Designing a minibinder for a DUF2147 domain protein

Target, the DUF2147 domain-containing protein of Rhodosalinus halophilus: MTSPSPLSSFAAMGLIAAQAVPAGAEPVLGTWRTGPDSKDQYAHVVVERCAQDICGTIARAFDAQGREIHTPNVGERVFWGLEPAGGNRYEGRAYVPAHDRTYDGELVLEGDRLTVRGCLGPVCRSQKWRRVR

Starting binder, 68 residues: GNKNMSKKEAEEELEKLIEELWKNVGKMSDEEVKKYKKIYAELIKKYGLEEFAKKLEKKSSNMKFMDQ

Here is the predicted structure of the unmutated complex.
């Protein structure tokens, strides 16, 4: 009579392979869809680290039907020098292509929404952006 | 002269100046923008319009960020 060998139970030890860090180490990092322009066109802005700060660059532009288009704005840096300013807020510089002007910039992160504000002293305007998946 | 604007009249003046700024900002020089900033900062201080200016920001239409 042959006795069966005991099986090693180590095969039942599961490894958690889903420990991958989410895209972006900082919640504001990632790709954001701008609101529409005067022709219902929009862009994707990539927010990423640059040197010791956070920056945003227009990576892609789209027409009103969602087709990718070429525009001089692609490649423009629209945010730089962004630093945390308490809560879910970031402060830095903002270039607004529609005005060809740089403002005091503020970003406010709220889940998958980003309020982008440009200020000239106490007077500000803003636009809401949505995270791209 | 001594101006006897009511607070409501000052609010209306500030709103007009801010709308004029935003309508023309793309065509203005840095020096012109600095003059507007000084003018509305002085109006805000003189008539105590800080709360009103915040309300204007919340009321403003969505700013066109891109123009492609």
């Amino acid at each position: 009579m042959t006795s069966p060998s005991p099986l090693s139970s180590f095969a039942a030890m599961g490894l958690i392979a889903a420990q991958a860090v989410p895209a972006g180490a900082e919640p504001v990092l990632g790709t954001w869809r701008t609101g529409p322009d005067s022709k219902d066109q929009y862009a994707h802005v990539v927010v990423e680290r640059c040197a010791q700060d956070i920056c945003g660059t227009i990576a892609r532009a789209f027409d009103a039907q969602g087709r990718e288009i070429h525009t001089p704005n692609v490649g423009e840096r629209v945010f730089w020098g962004l630093e945390p300013a308490g809560g879910n807020r970031y402060e830095g510089r903002a270039y607004v292509p529609a005005h060809d002007r740089t403002y005091d910039g503020e970003l406010v992160l709220e889940g998958d929404r980003l309020t982008v504000r440009g200020c000239l002293g106490p007077v500000c305007r803003s636009q809401k952006w949505r995270r791209v998946r | 002269g001594n101006k006897n604007m009511s607070k409501k009249e000052a609010e209306e003046e500030l709103e007009k100046l801010i709308e004029e700024l935003w309508k023309n900002v793309g065509k203005m020089s840095d020096e012109e923008v600095k003059k507007y900033k000084k003018i509305y900062a002085e109006l805000i201080k003189k008539y105590g319009l800080e709360e009103f200016a915040k309300k204007l920001e919340k009321k403003s239409s969505n700013m066109k960020f891109m123009d492609q």

The site combines the target's strands and loops. The binder's first two helices meet target L120, P122 and V123, and its C-terminal tail runs past target R125 to Q127. All structures and effects on binding here are computed, not measured in a laboratory.

Mutated residues always belong to the binder, and the partners they touch belong to the target. Each design is built on the incumbent, the best so far.

1. Problem: In the tail, M66 rests on target A43 and N73, while D67 hydrogen-bonds to S38 near the like-charged D37. Is M66R+D67Y predicted to outperform the incumbent at binding? Solution: No, they perform alike, and the start stays. The pose shifts, with R66 bonding to the D37 backbone and Y67 lying against V96. The new contacts may simply offset the old.

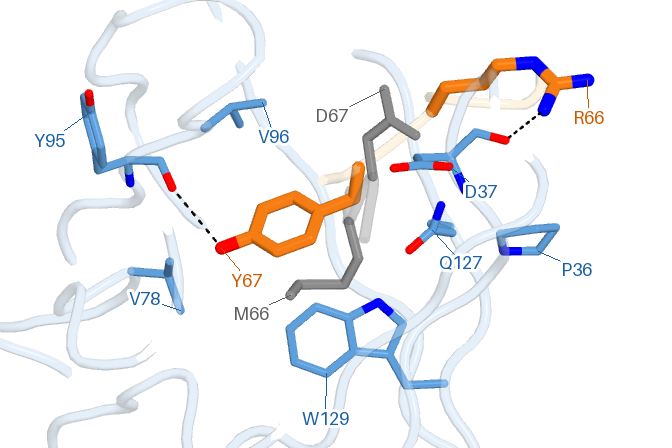
M66R+D67Y near target D37 and V96, with the old binder laid onto the new pose, old side chains gray, new ones orange and target residues blue. Dashes in these pictures mark polar contacts in a single prediction; the description keeps to bonds found in a majority of the models.

2. Problem: Loop residue V25 touches target H99, and D67 bonds to S38. Would V25M+D67F be predicted to mature affinity? Solution: No, it erodes affinity sharply. The model finds no reliable pose. Methionine may be too long for position 25, but either mutation could be responsible.

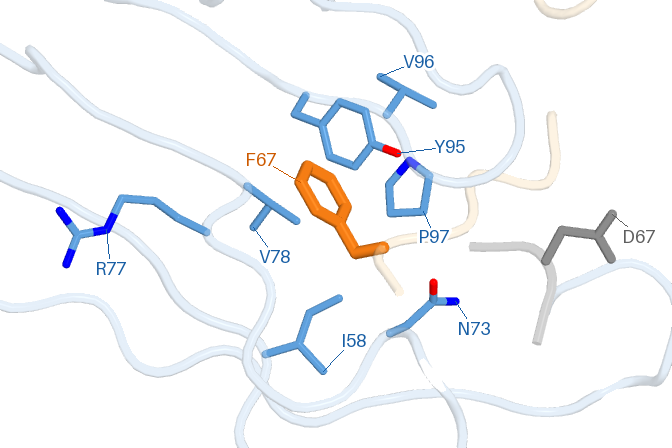
D67F near target V78, Y95 and V96, with the variant laid onto the earlier pose.

3. Problem: E19 in helix 1 grazes target R125, and tail residue F65 nestles among V78, F79, V96, V116 and W129. Does E19D+F65D retain less predicted affinity than the incumbent? Solution: Yes, far less, and its placement is uncertain. Putting a charge into a hydrophobic pocket is the likelier cause, though it is not tested alone.

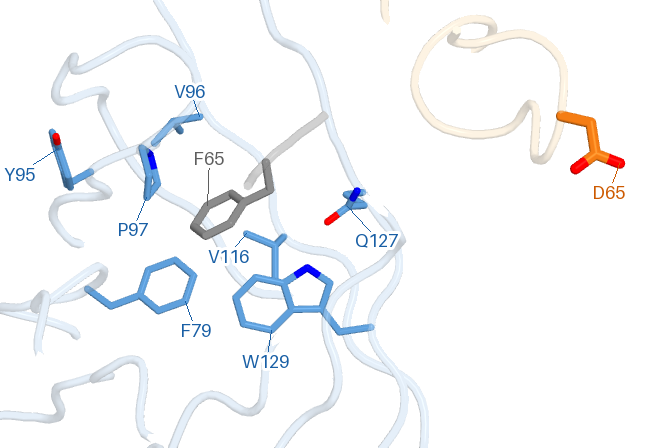
F65D near target F79, V96 and W129, with the variant laid onto the earlier pose.

4. Problem: Tail residue M63 leans on target R125 and makes backbone hydrogen bonds with S126 and Q127, while F65 fills its pocket. Does M63T+F65W outperform the incumbent in prediction? Solution: No, they perform alike, so the start remains. T63 has no lasting partner and W65 only brushes Q127. The contacts do not explain why these losses cost so little.

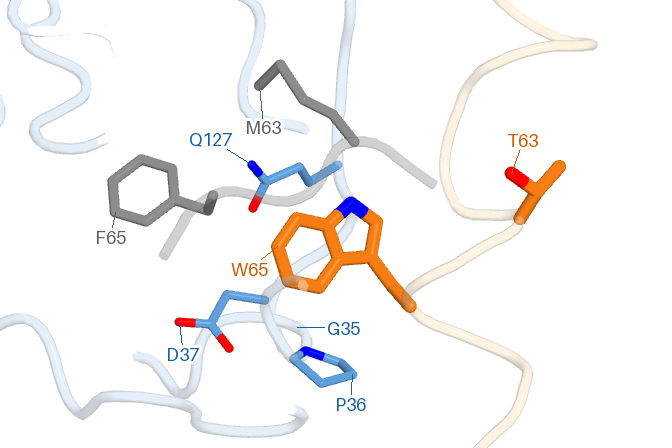
M63T+F65W near target D37 and Q127, with the old binder laid onto the new pose.

5. Problem: In the tail, N62 touches target Q127, and M66 touches A43 and N73. Would N62E+M66L count as affinity-maturing in the model? Solution: Yes, strongly, and it becomes the incumbent. E62 keeps Q127 and adds a hydrogen bond to the K128 backbone, while L66 settles on Y42 and A43. Binder M63 also gains target S126, and F65 gains T34. Together the mutations seem to seat the tail more snugly.

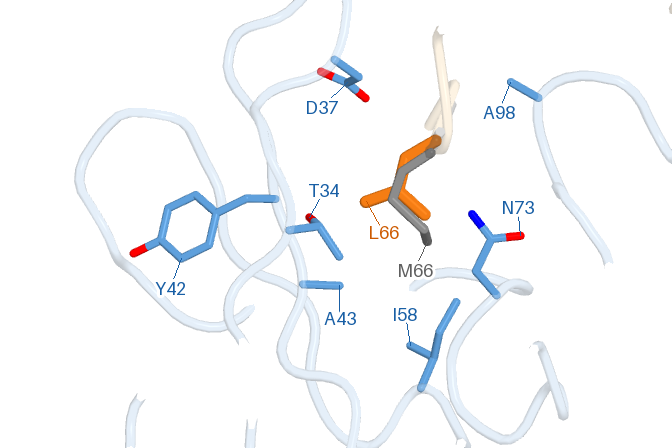
M66L near target T34, Y42 and A43.

6. Problem: F65 now contacts target T34, V78, V96, P97 and W129, and pairs backbones with A98. The terminal Q68 bonds with D37, K39 and N73 and touches T71. Is F65K+Q68N expected to retain less affinity than the incumbent? Solution: Yes, far less, with no dependable pose. Like aspartate, lysine probably suits this nonpolar pocket poorly, although Q68N may contribute.

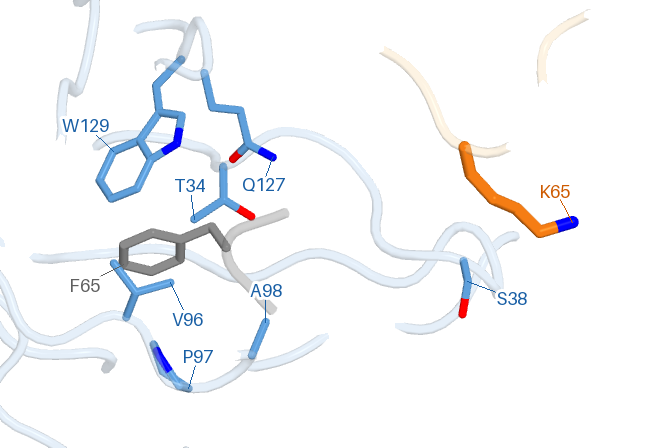
F65K near target V96, P97 and W129, with the variant laid onto the earlier pose.

7. Problem: L21 in helix 1 rests on target L120, and tail residue K64 skims V96, A98, H99 and Q127. Is L21N+K64R predicted to outperform the incumbent? Solution: No, it underperforms badly. N21 holds no stable contact, and R64 lies against D37. Binder V33 loses target L120, and E62 loses Q127 and K128. A polar residue plausibly weakens the hydrophobic cover over L120, while arginine may displace the tail.

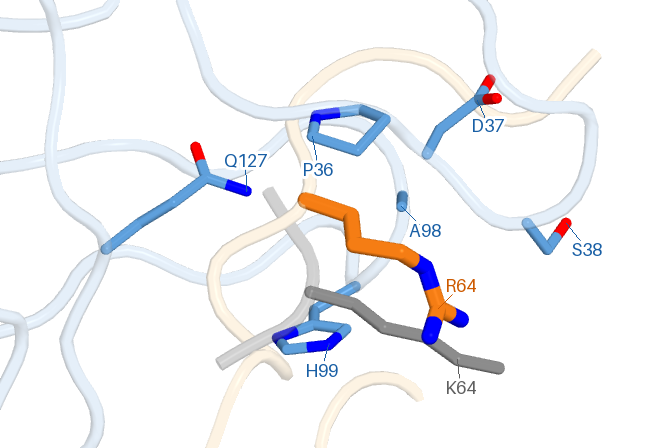
K64R near target P36, D37 and S38.

8. Problem: V25 touches target H99 and bonds through its backbone to R101. E57 in helix 3 forms a salt bridge with R117 and touches C124. Would V25L+E57W be expected to mature affinity? Solution: No, it erodes affinity severely, and no trustworthy pose emerges. Tryptophan cannot keep the salt bridge, and leucine may crowd position 25.

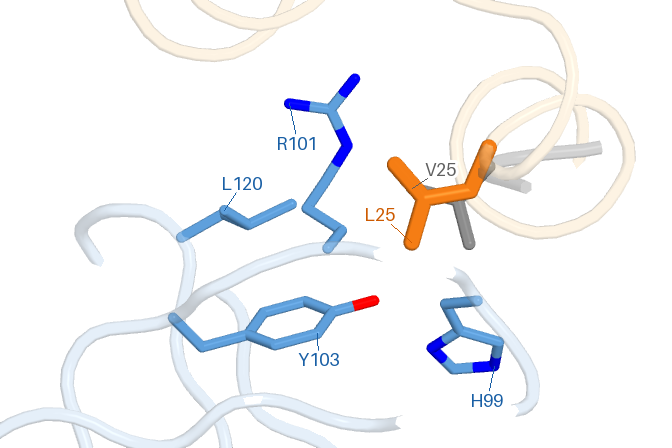
V25L near target H99, R101 and Y103.

9. Problem: V25 sits at target H99 and R101, while M63 contacts V96, H99, R125 and S126 and keeps its backbone bonds. Does V25F+M63V retain less modelled affinity than the incumbent? Solution: Yes, far less. F25 spreads over H99, Y103, L120, V123 and R125, while binder W22 loses H99 and Y103, and L21 loses L120. V63 keeps the backbone bonds but no longer reaches V96 or H99. The new ring appears to displace its neighbors, so its extra contacts may come at their expense.

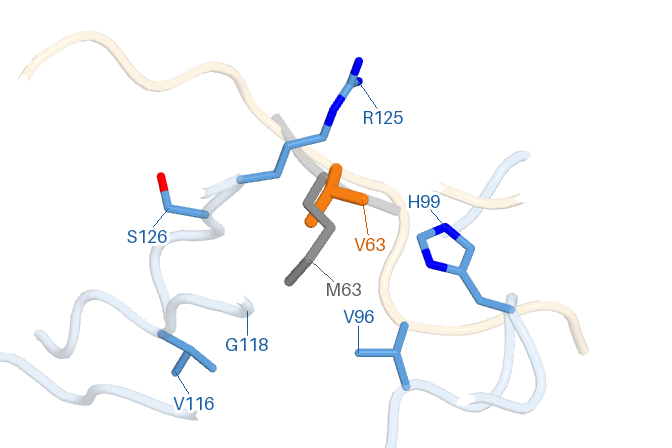
M63V near target V96, H99, R125 and S126.

10. Problem: I18 in helix 1 touches target V123, and M63 lies along R125 and S126, reaching V96 and H99. Does I18L+M63E outperform the incumbent in the model? Solution: No, it underperforms by a wide margin and cannot be placed confidently. A carboxylate may fit poorly beside V96, though the altered branching at position 18 could also matter.

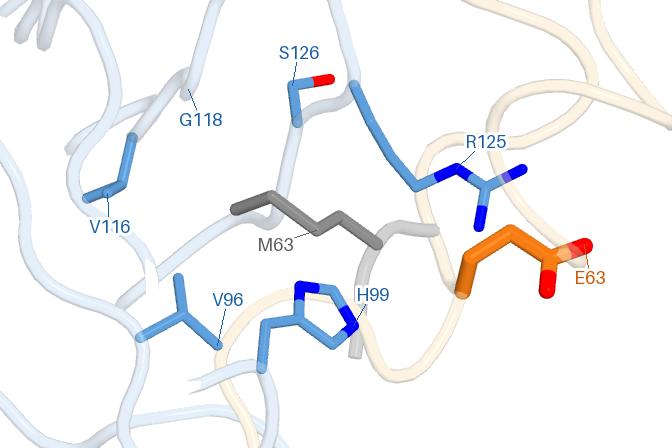
M63E near target V96, H99 and R125.

11. Problem: I44 in helix 2 rests on target P122, and K64 skims V96, A98, H99 and Q127. Would I44L+K64R be predicted to mature affinity? Solution: No, it erodes affinity sharply. L44 keeps P122, while R64 bonds to the D37 backbone and touches S38. Binder E62 again loses its bond to target K128, and F65 loses T34. The repetition suggests that arginine pulls the tail out of place, though neither design isolates it.

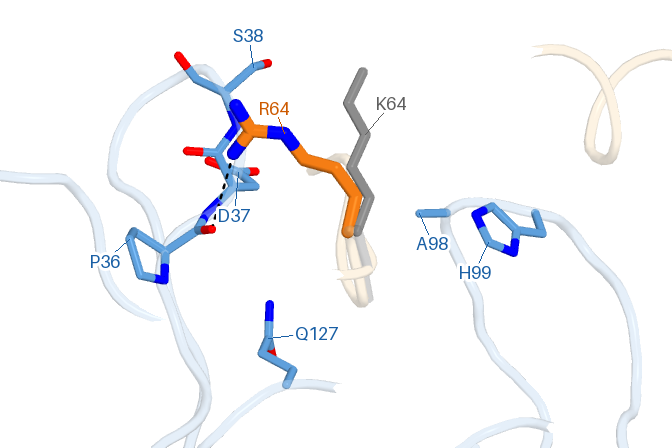
K64R near target D37 and S38.

12. Problem: M63 contacts target V96, H99, R125 and S126, while K64 makes only glancing contacts. Is M63I+K64E expected to retain less affinity than the incumbent? Solution: No, it holds more and becomes the incumbent. I63 gives up V96 but keeps the backbone bonds and, unlike valine, H99. E64 still barely meets the target, and binder Q68 gains a bond to the target's Y42 backbone. Isoleucine may favor an extended tail, and glutamate should not be drawn toward D37, but their shares are unknown.

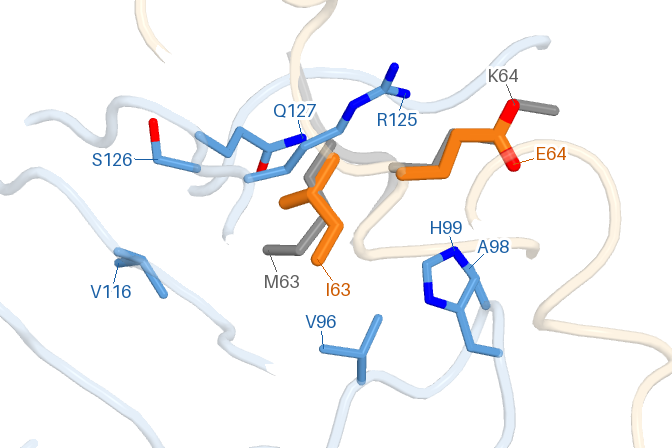
M63I+K64E near target H99, R125 and S126.

13. Problem: L66 rests on target T34, Y42 and A43. Q68 touches T71 and makes hydrogen bonds involving backbone atoms with D37, K39 and Y42. Is L66M+Q68N predicted to outperform the incumbent? Solution: No, it underperforms. M66 trades Y42 for I58 and N73, while N68 keeps the bonds and adds Q41 and N73. Binder E19 loses a salt bridge with target R125. Leucine may fit better than flexible methionine, but the contacts do not clearly explain the decline.

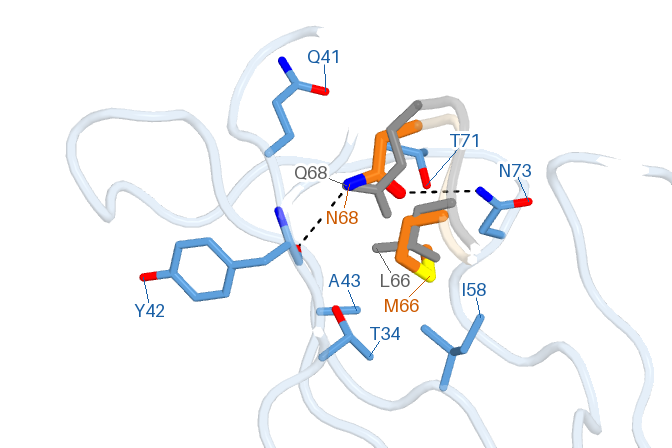
L66M+Q68N near target Y42, A43, T71 and N73.

14. Problem: E19 forms a salt bridge with target R125, and L66 covers T34, Y42 and A43. Would E19L+L66K count as affinity-maturing in the model? Solution: No, it erodes affinity greatly. The pose shifts, L19 has no steady partner, and K66 only pairs backbones with S38. Binder Y40 loses its bond to target L120, and I44 loses P122. Removing leucine's hydrophobic anchor may be to blame, although arginine here, with D67Y, was tolerated in the starting design.

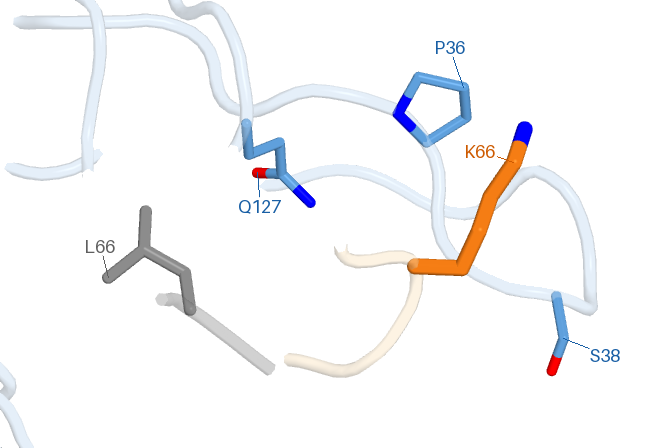
L66K near target P36 and S38, with the old binder laid onto the new pose.

15. Problem: E64 grazes target V96, A98 and H99, while Q68 bonds with D37, K39 and Y42 and touches T71. Does E64I+Q68E retain less predicted affinity than the incumbent? Solution: Yes, far less. I64 moves onto T34, V78 and W129, binder F65 loses its bond with target A98, and E68 merely brushes N73. Isoleucine may compete for the pocket that F65 uses, and the added negative charge may be repelled by D37.

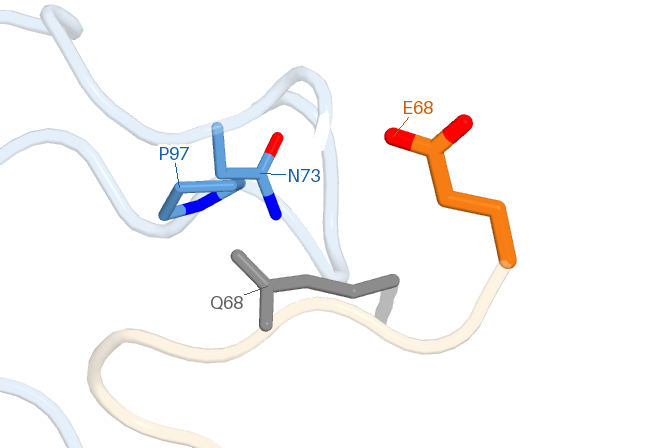
Q68E near target N73 and P97, with the old binder laid onto the new pose.

16. Problem: K37 in helix 2 lies against target L120, and tail residue S61 grazes R125. Is K37R+S61P predicted to outperform the incumbent? Solution: Yes, it outperforms and becomes the incumbent. R37 keeps L120 and P61 packs against R125, although binder E19 loses its salt bridge there. Proline may stiffen the start of the tail, but the gain belongs to the pair.

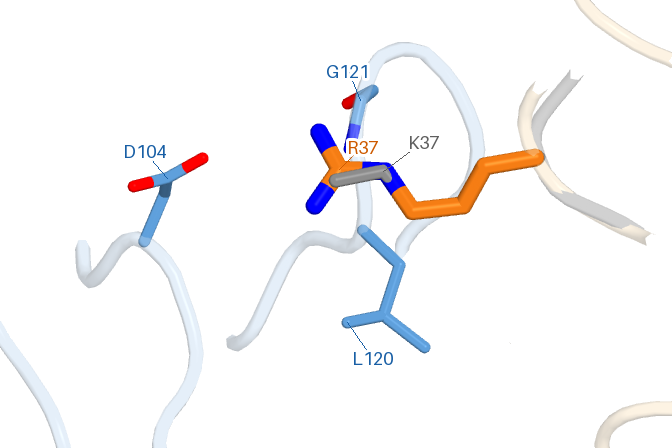
K37R near target D104, L120 and G121.

The best design carries K37R+S61P+N62E+M63I+K64E+M66L. It has a confidently modelled interface and is predicted to bind far better than the start.

Final sequence: GNKNMSKKEAEEELEKLIEELWKNVGKMSDEEVKKYRKIYAELIKKYGLEEFAKKLEKKSPEIEFLDQ

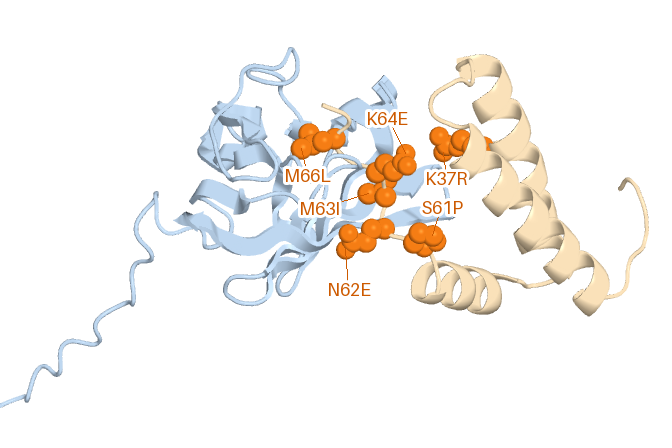
The whole final complex, with the target pale blue, the binder pale orange and side chains that differ from the start as orange spheres.

The predictions favor a binder that grips this target in two places. On the helical side, binder I18, L21, W22, V33, Y40 and I44 supply nonpolar and aromatic cover around target L120, P122, V123 and Y103. A compact V25 sits beside target H99, and acidic D30 and E57 pair with target R101 and R117.

In the tail, they favor proline at 61 against target R125, glutamate at 62 bonding to the K128 backbone, and isoleucine at 63 pairing backbones with S126. Glutamate suits the lightly engaged position 64. Phenylalanine at 65 fills the pocket by target V78, V96 and W129, leucine at 66 covers Y42 and A43, and neutral glutamine at 68 bonds near D37.

They disfavor larger side chains at 25, a polar residue at 21, charge at 63 or 65, arginine or isoleucine at 64, lysine at 66 and glutamate at 68. Because every mutation comes paired with another, each of these preferences remains an inference.